The target was a BrnT family toxin from Candidatus Woesebacteria.

Target sequence: MKVSSVFSKVVEFEWDEGNLEHIRKHRFNYKECEQVFYNKPILVSPDEKYSQIESRFRVLGKTKLERLTVLVFTIRWGRVRIISVRDQNKKERLIYKYKEVNKND

Starting nanobody, numbered sequentially along the chain: QVQLQESGGGLVQAGGSLRLSCVASGRDISDDVNVWFRQAPGKERKFVAAILDDILSYAESVKGRFTISRDNAKNTVHLQMNSLKPEDTAVYYCHSEDVDTGEKYWGKGTQVTVSS

Modelled complex:
Amino acid sequence: MKVSSVFSKVVEFEWDEGNLEHIRKHRFNYKECEQVFYNKPILVSPDEKYSQIESRFRVLGKTKLERLTVLVFTIRWGRVRIISVRDQNKKERLIYKYKEVNKND
Amino acid sequence: QVQLQESGGGLVQAGGSLRLSCVASGRDISDDVNVWFRQAPGKERKFVAAILDDILSYAESVKGRFTISRDNAKNTVHLQMNSLKPEDTAVYYCHSEDVDTGEKYWGKGTQVTVSS
Repeated sequence: MKVSSVFSKVVEFEWDEGNLEHIRKHRFNYKECEQVFYNKPILVSPDEKYSQIESRFRVLGKTKLERLTVLVFTIRWGRVRIISVRDQNKKERLIYKYKEVNKND
Repeated sequence: QVQLQESGGGLVQAGGSLRLSCVASGRDISDDVNVWFRQAPGKERKFVAAILDDILSYAESVKGRFTISRDNAKNTVHLQMNSLKPEDTAVYYCHSEDVDTGEKYWGKGTQVTVSS
């Protein structure tokens, strides 16, 4: 599955105790994380810090309730595995704002 | 005083390419958000692309055709425009915003005209 396709269709998610524990530490639940894949706009880039072992991607997006989020994920056997999640910092909110104003352009 | 100066505009046939450059002086823009906007006659100025650190953002109308990049050593932002269409005709503006202060800077624009 190509990374571009995970934002244009219904996808399956891989959840286990490890990544569920991680997102809870950051005060996210799994539904919030999944919502990021269905809300626009999104900004996607490779996550070069860990790309040597498996392809990882960083997403700036938002939850249904407008929580501005940074999410790192990989794709395994056609499923999305969320690796980490956090709130956007000041720089990320700024560049995301420029996209959000023009999301239907 | 801070100046942003765009170059690389011109007249090109549909399907062609242009490379815009924006050189900054009076301020190091490597830590700013750097943005390209465009404005067609009689229309509002619209977002085209932005770069901040390794984060890139594009308007949907240009995705796959345009590439924003930055050369920090030359204090320069580029917009590579491929597969140009008549609807890309506009004045293209370089824009920079200081992340910490919110201060905004604008170039004077460069005309891009795409003929069919």

All structures, and all verdicts on whether an edit strengthened, weakened or maintained binding, were computed rather than measured.

## Candidate 1: I55F

The calculation strongly disfavored I55F. In the parent, here the starting nanobody, Ile55 of CDR2 packed against the target's strand residue Leu60 and helix residue Ile95. With phenylalanine, the complex could not be modelled reliably. The rigid ring may have fitted poorly between strand and helix.

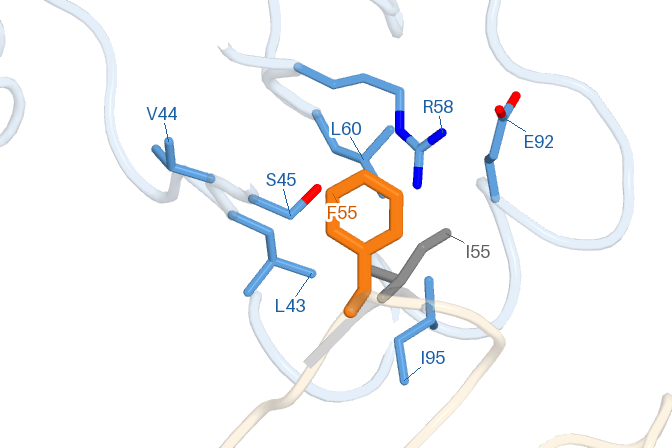
I55F near target Leu43, Arg58, Leu60 and Ile95, with the old side chain gray, the new one orange and target residues blue. Dashes in these pictures mark polar contacts in a single prediction; some don't hold up in repeat predictions, and the text doesn't count them.

## Candidate 2: D31Y, I55S, H95N

Together, D31Y, I55S and H95N were heavily disfavored. The parent's Asp31 in CDR1 only grazed target Lys91, but Ile55 supplied hydrophobic packing, and His95 in CDR3 both packed against and hydrogen-bonded to target Tyr98. No dependable binding mode emerged. Shrinking the latter two side chains plausibly removed important support, though the edits could not be separated.

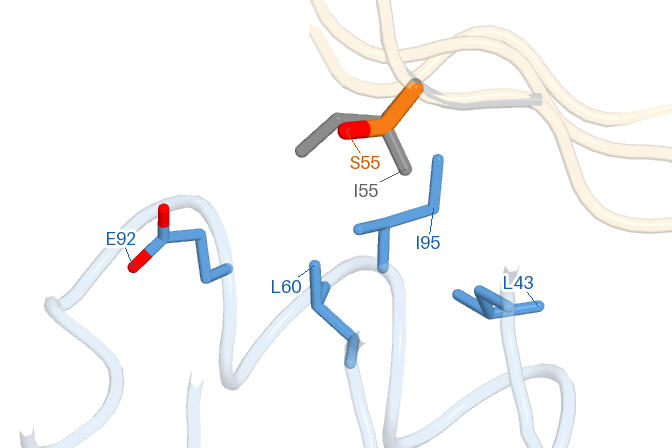
I55S laid onto the parent's pose, near target Leu43, Leu60, Glu92 and Ile95.

## Candidate 3: V33F

V33F was also disfavored by a wide margin. Val33 in CDR1 had nestled against Leu94, Ile95 and Tyr98 on the target helix, and its replacement left the nanobody's placement uncertain. Both side chains are hydrophobic, so size or shape was the likelier problem.

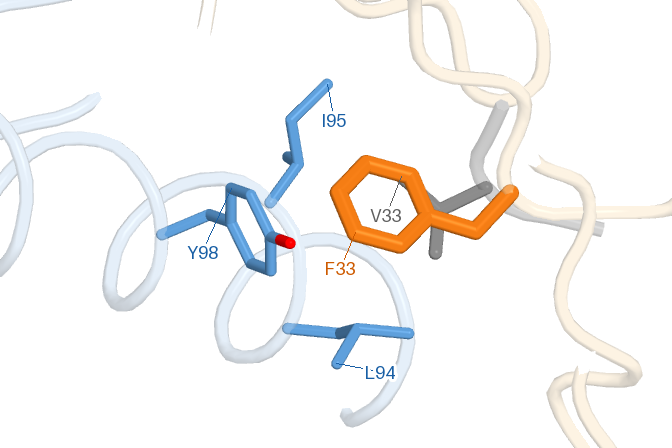
V33F beside target Leu94, Ile95 and Tyr98.

## Candidate 4: D53E, L56V, A59E

The calculation disfavored the CDR2 edits D53E, L56V and A59E. Glu53 kept the salt bridge to target Lys91, Val56 stayed marginal to target Leu43, and Glu59 lost alanine's faint contact with target Lys99 and Asp105.

Elsewhere, the binder's Glu60 lost its salt bridge to target Lys99. Binder Glu97 gained one to target Lys97, but binder Lys104 also approached that like charge. This exchange may have been a net loss.

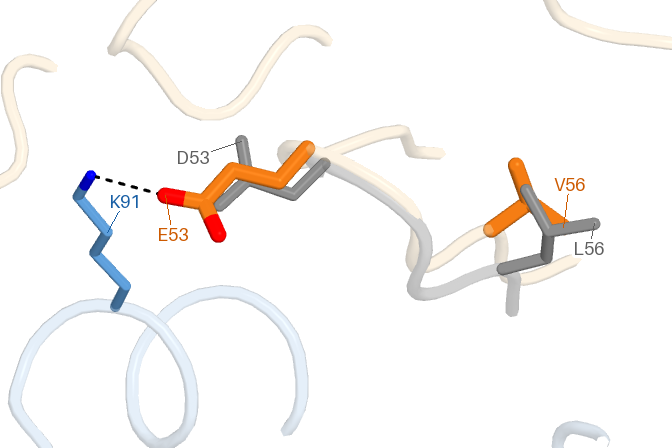
D53E and L56V, with target Lys91.

## Candidate 5: D53T, L56N, D100N

D53T, L56N and D100N formed a strongly disfavored set. The parent's Asp53 had paired with target Lys91, Asp100 in CDR3 had made a salt bridge and a backbone hydrogen bond to target Lys90, and Leu56 had contributed little contact. The variant could not be positioned with confidence. Removing both negative charges facing these lysines was a possible cause.

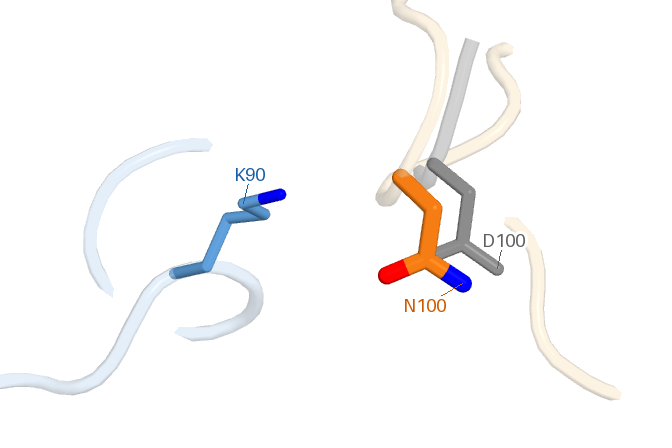
D100N beside target Lys90.

## Candidate 6: N34T, E97H, D98E

The combination of N34T, E97H and D98E was favored by the calculation and became the parent. Binder positions 34 in CDR1 and 98 in CDR3 made no persistent target contact before or after. Like the glutamate it replaced, His97 in CDR3 packed against target Leu94 and hydrogen-bonded to target Tyr98, but it also packed against that tyrosine.

An imidazole offers a flat surface along with polar nitrogens, which could explain the gain, although indirect effects of the other edits remained possible. The improvement came despite the loss of binder Asp53's salt bridge to target Lys91.

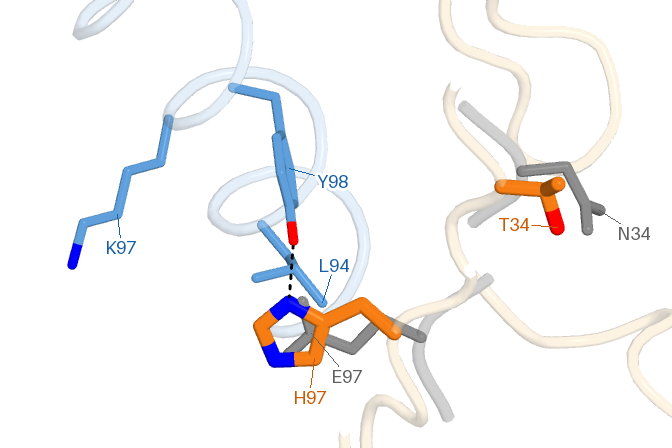
E97H and N34T, with target Leu94, Lys97 and Tyr98.

## Candidate 7: D100M

Against the new parent, D100M was disfavored. Binder Asp100 now only brushed target Lys90, and methionine did the same. The contacts did not explain the decline, though a hydrophobic side chain may have been poorly suited to the edge of the interface near a lysine.

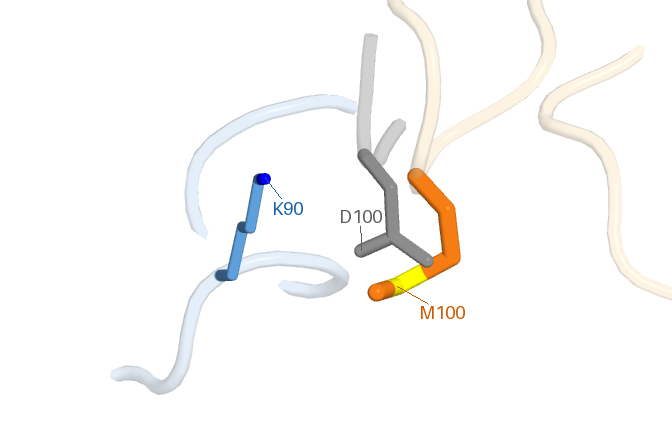
D100M near target Lys90.

## Candidate 8: I55H, L56S, A59S

The calculation weighed heavily against I55H, L56S and A59S. In the parent, Ile55 lay against target Leu60 and Ile95, Leu56 skimmed target Leu43, and Ala59 packed against target Asp105. These more polar replacements yielded no trustworthy complex. Histidine in the hydrophobic site was a reasonable suspect, but was not tested alone.

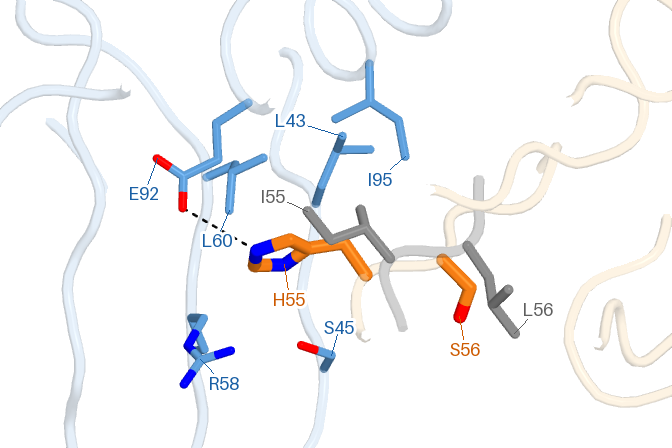
I55H and L56S, with target Leu43, Arg58, Leu60 and Ile95.

## Candidate 9: D54L, I55L, D100G

D54L, I55L and D100G were sharply disfavored. In CDR2, Leu54 packed against target Glu48 in place of aspartate's salt bridge to target Arg58. Leu55 retained the contacts with target Leu60 and Ile95, while Gly100 lost the light touch on target Lys90.

The binder's Ser57 left target Leu43, and its Tyr58 and Glu60 both lost their bonds to target Lys99. New backbone hydrogen bonds, from binder Asp31 to target Lys91 and binder Tyr58 to target Asn102, evidently did not compensate. The pattern suggested that CDR2 had shifted.

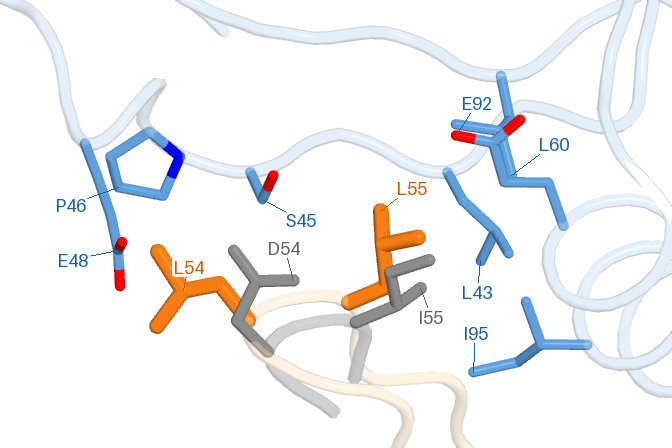
I55L and D54L, with target Glu48, Leu60 and Ile95.

## Candidate 10: D100E

The calculation was essentially indifferent to D100E, and the parent was retained. The longer glutamate formed a salt bridge with target Lys90, which aspartate had only grazed. Ion pairs exposed to water often add little, and keeping the charge may have mattered more here than closing the distance.

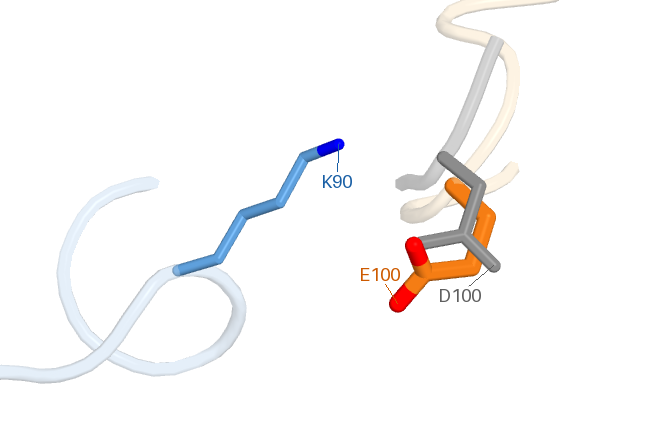
D100E beside target Lys90.

## Candidate 11: V35K

V35K was strongly disfavored. Val35 in CDR1 had packed against target Tyr98, and lysine left no credible binding mode. A long, charged side chain was probably hard to accommodate where a compact hydrophobe had met the ring.

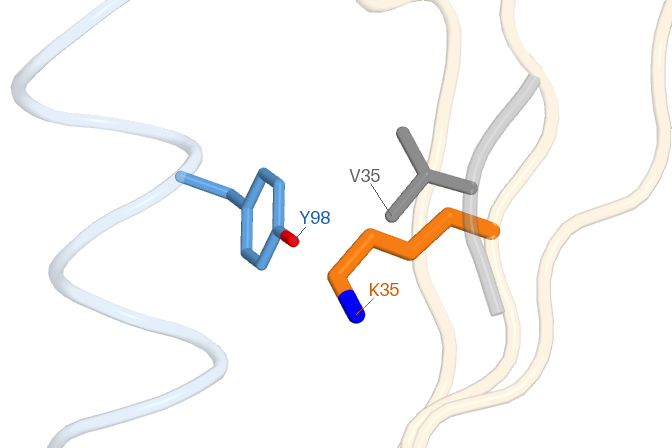
V35K beside target Tyr98.

## Candidate 12: L52D, D54Y, K104T

With L52D, D54Y and K104T, the design was heavily disfavored. Asp52 in CDR2 still packed against target Lys91 and Ile95, but brought a charge to the isoleucine's nonpolar surface. Tyr54 traded the salt bridge with target Arg58 for packing against it and a hydrogen bond to target Glu92. Thr104 in CDR3 lost a slight contact with target Tyr98, and binder His97 stopped packing on that ring.

Binder Asp31 gained a backbone hydrogen bond to target Lys91, and binder Asp53 regained its salt bridge there. These additions apparently could not offset the poorer chemistry nearby.

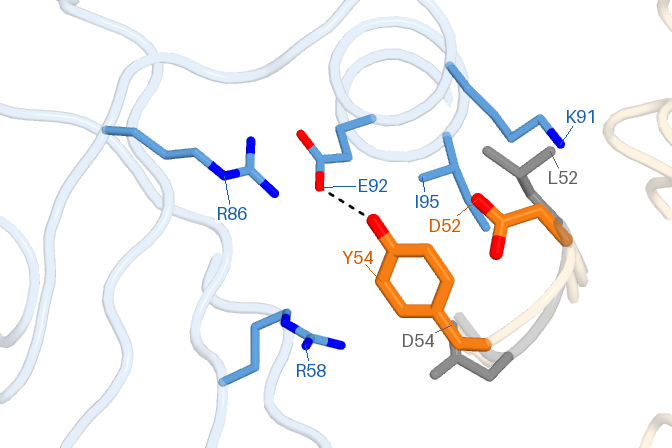
L52D and D54Y, with target Arg58, Lys91, Glu92 and Ile95.

## Candidate 13: H97M

The calculation strongly disfavored H97M. Binder His97 had combined packing on target Leu94 and Tyr98 with a hydrogen bond to the tyrosine, and with methionine the complex became too uncertain to interpret. Both histidine and the original glutamate could form that bond, so hydrophobic bulk alone seemed insufficient.

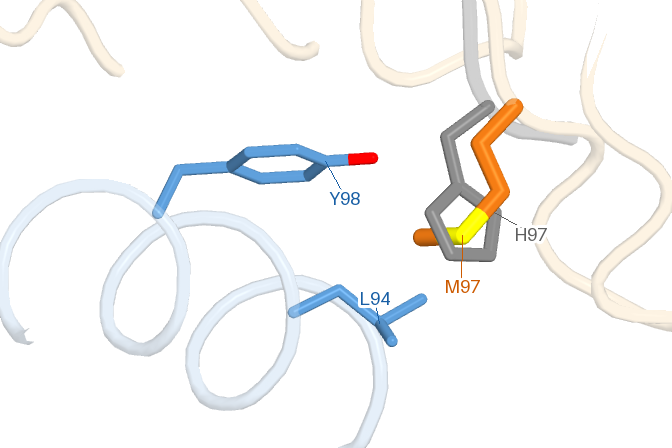
H97M near target Leu94 and Tyr98.

## Candidate 14: Y58V

Y58V was neither clearly favored nor disfavored, and was not carried forward. This CDR2 position hydrogen-bonded to target Lys99 through its backbone, which valine did too, so the ring appeared dispensable. New hydrogen bonds from binder Phe47 and Ser61 to target Asp105 brought no evident benefit.

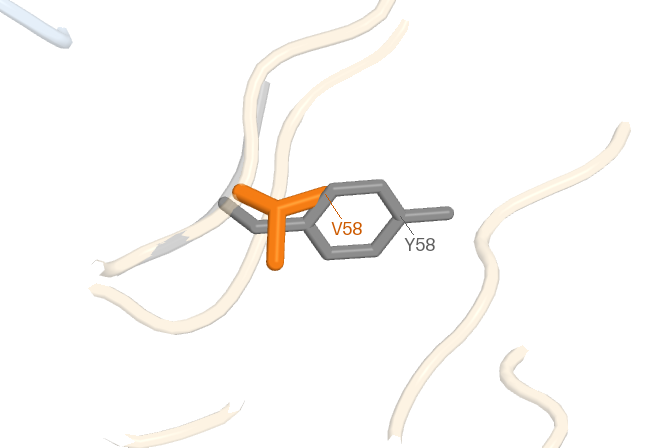
Y58V, with no target residue close enough to be drawn.

## Candidate 15: V35S

A large drop put V35S among the disfavored edits. Serine scarcely reached target Tyr98, where binder Val35 had packed, and no other contact change appeared. Together with V35K, this suggested that the position needed a nonpolar side chain of roughly valine's size.

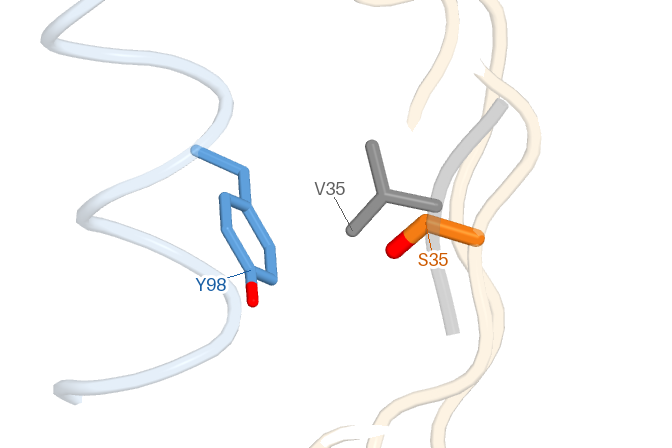
V35S beside target Tyr98.

## Candidate 16: D54A, S57L, Y58E

The CDR2 edits D54A, S57L and Y58E were strongly disfavored as a group. Ala54 lost the salt bridge to target Arg58, and Glu58 lost the backbone hydrogen bond to target Lys99. Leu57 reached beyond serine's partner, target Leu43, to Ile95, Tyr98 and Lys99.

Meanwhile, binder Phe37 came away from target Tyr98, binder Ala50 from target Ile95, and binder Glu60 from target Lys99. The larger leucine may have wedged the surfaces apart, although its effect was not isolated.

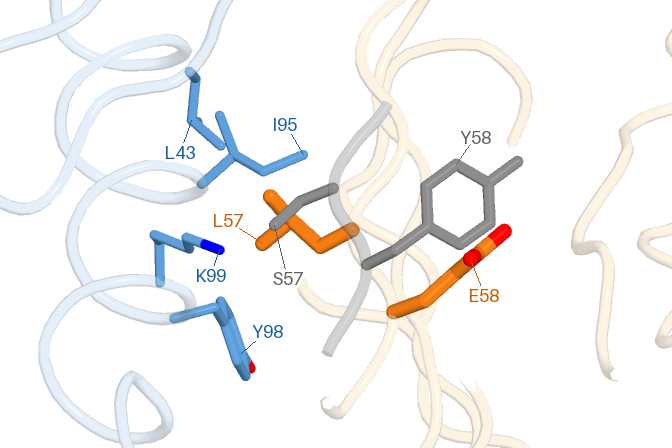
S57L and Y58E, with target Leu43, Ile95, Tyr98 and Lys99.

## Candidate 17: L52V

The calculation favored L52V, which became the parent. Valine preserved leucine's packing against target Lys91 and Ile95. Binder Asp31 now packed against Lys91 as well, and framework Phe47 gained packing and a backbone hydrogen bond with target Asp105. A shorter side chain that stayed nonpolar, unlike the earlier aspartate, may have let the nanobody settle more closely along the helix.

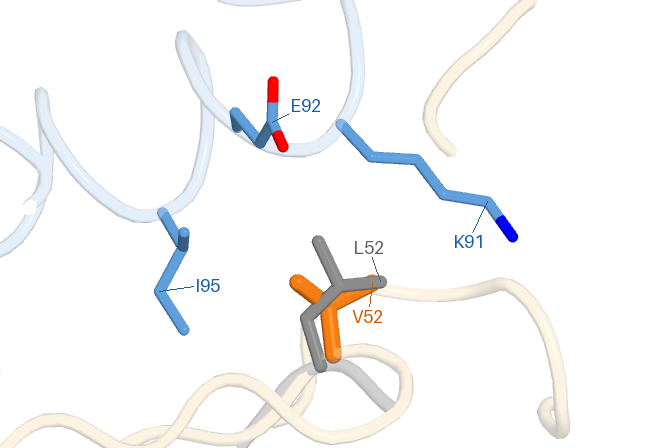
L52V beside target Lys91, Glu92 and Ile95.

## Candidate 18: D31L, I55N, A59P

D31L, I55N and A59P were disfavored by a large margin. In this parent, Asp31 packed against and formed a salt bridge with target Lys91, Ile55 contacted target Leu60, Glu92 and Ile95, and Ala59 met target Asp105. No reliable arrangement was found for the variant. The lost charge, the polar residue at 55 and proline's backbone constraint could each have contributed.

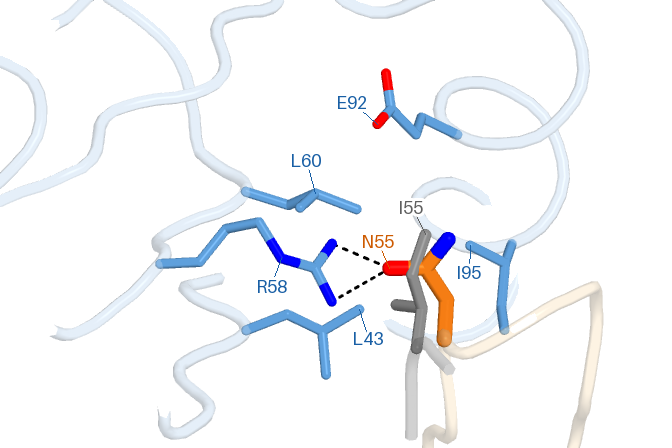
I55N near target Leu43, Arg58, Leu60, Glu92 and Ile95.

## Candidate 19: V33F, I55L, H97E

The calculation came out strongly against V33F, I55L and H97E. Binder Phe33 and Leu55 kept their predecessors' packing partners, but Glu97 only brushed target Leu94 and lost both the packing and the hydrogen bond with target Tyr98.

Binder Phe47 gained contact with that tyrosine but lost its hydrogen bond to target Asp105. Packing was also lost between binder Lys46 and Asp105, and between binder Asp31 and target Lys91. Phenylalanine at 33, already disfavored alone, may have disturbed the fit, with the return to glutamate adding to the cost.

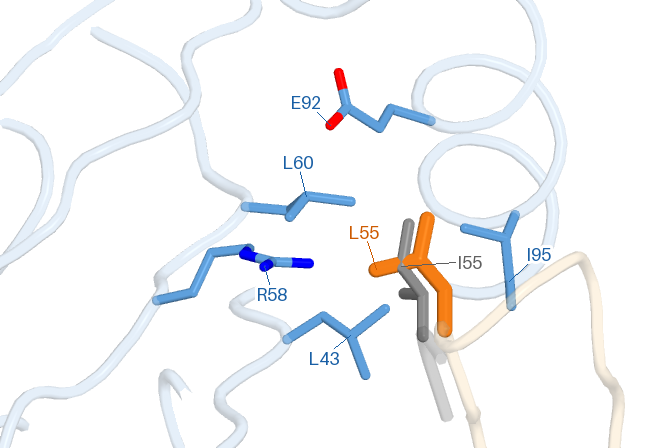
I55L near target Leu43, Arg58, Leu60, Glu92 and Ile95.

## The resulting design

Candidate 17 was the best overall, carrying N34T, L52V, E97H and D98E. The calculation favored it strongly over the starting nanobody, and its interface was predicted with confidence.

Its sequence: QVQLQESGGGLVQAGGSLRLSCVASGRDISDDVTVWFRQAPGKERKFVAAIVDDILSYAESVKGRFTISRDNAKNTVHLQMNSLKPEDTAVYYCHSHEVDTGEKYWGKGTQVTVSS

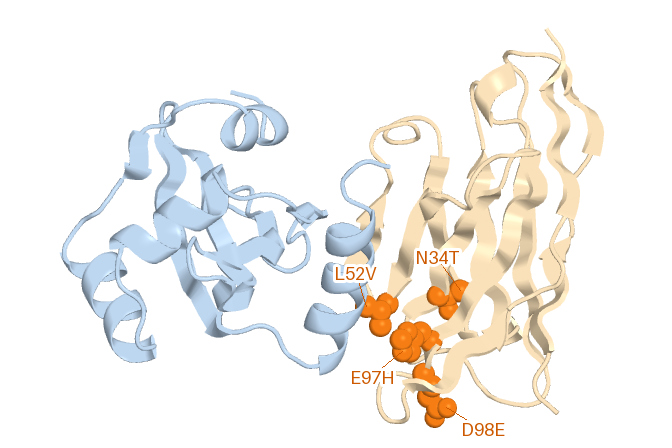
The whole final complex, with the target pale blue, the binder pale orange and side chains that differ from the start as orange spheres.

## What the predictions favored

The modelled interface centered on the target helix bearing Leu94, Ile95 and Tyr98. The predictions favored compact hydrophobes against it, with valine at binder positions 33, 35 and 52, supported by Phe37 and Ala50. Binder Ile55 linked this patch to target Leu60, and every candidate replacing it was strongly disfavored, though only phenylalanine was tested alone. Target Tyr98 was best served by side chains that could both pack and hydrogen-bond, as binder His95 and His97 did.

Around this core, acidic binder residues met the target's positive charges: Asp31 and Asp53 at Lys91, Asp54 at Arg58, Glu60 at Lys99, and Asp100 at Lys90. Position 100 accepted either acid, and position 58, acting through its backbone, accepted valine. The evidence for keeping the other acids came from combined edits and was less direct.

The predictions argued against aromatic bulk at binder positions 33 and 55, polar or charged residues at 35, and methionine at 97 or 100. They favored preserving the close hydrophobic fit and its acidic rim, since added contacts alone often brought no gain in predicted binding.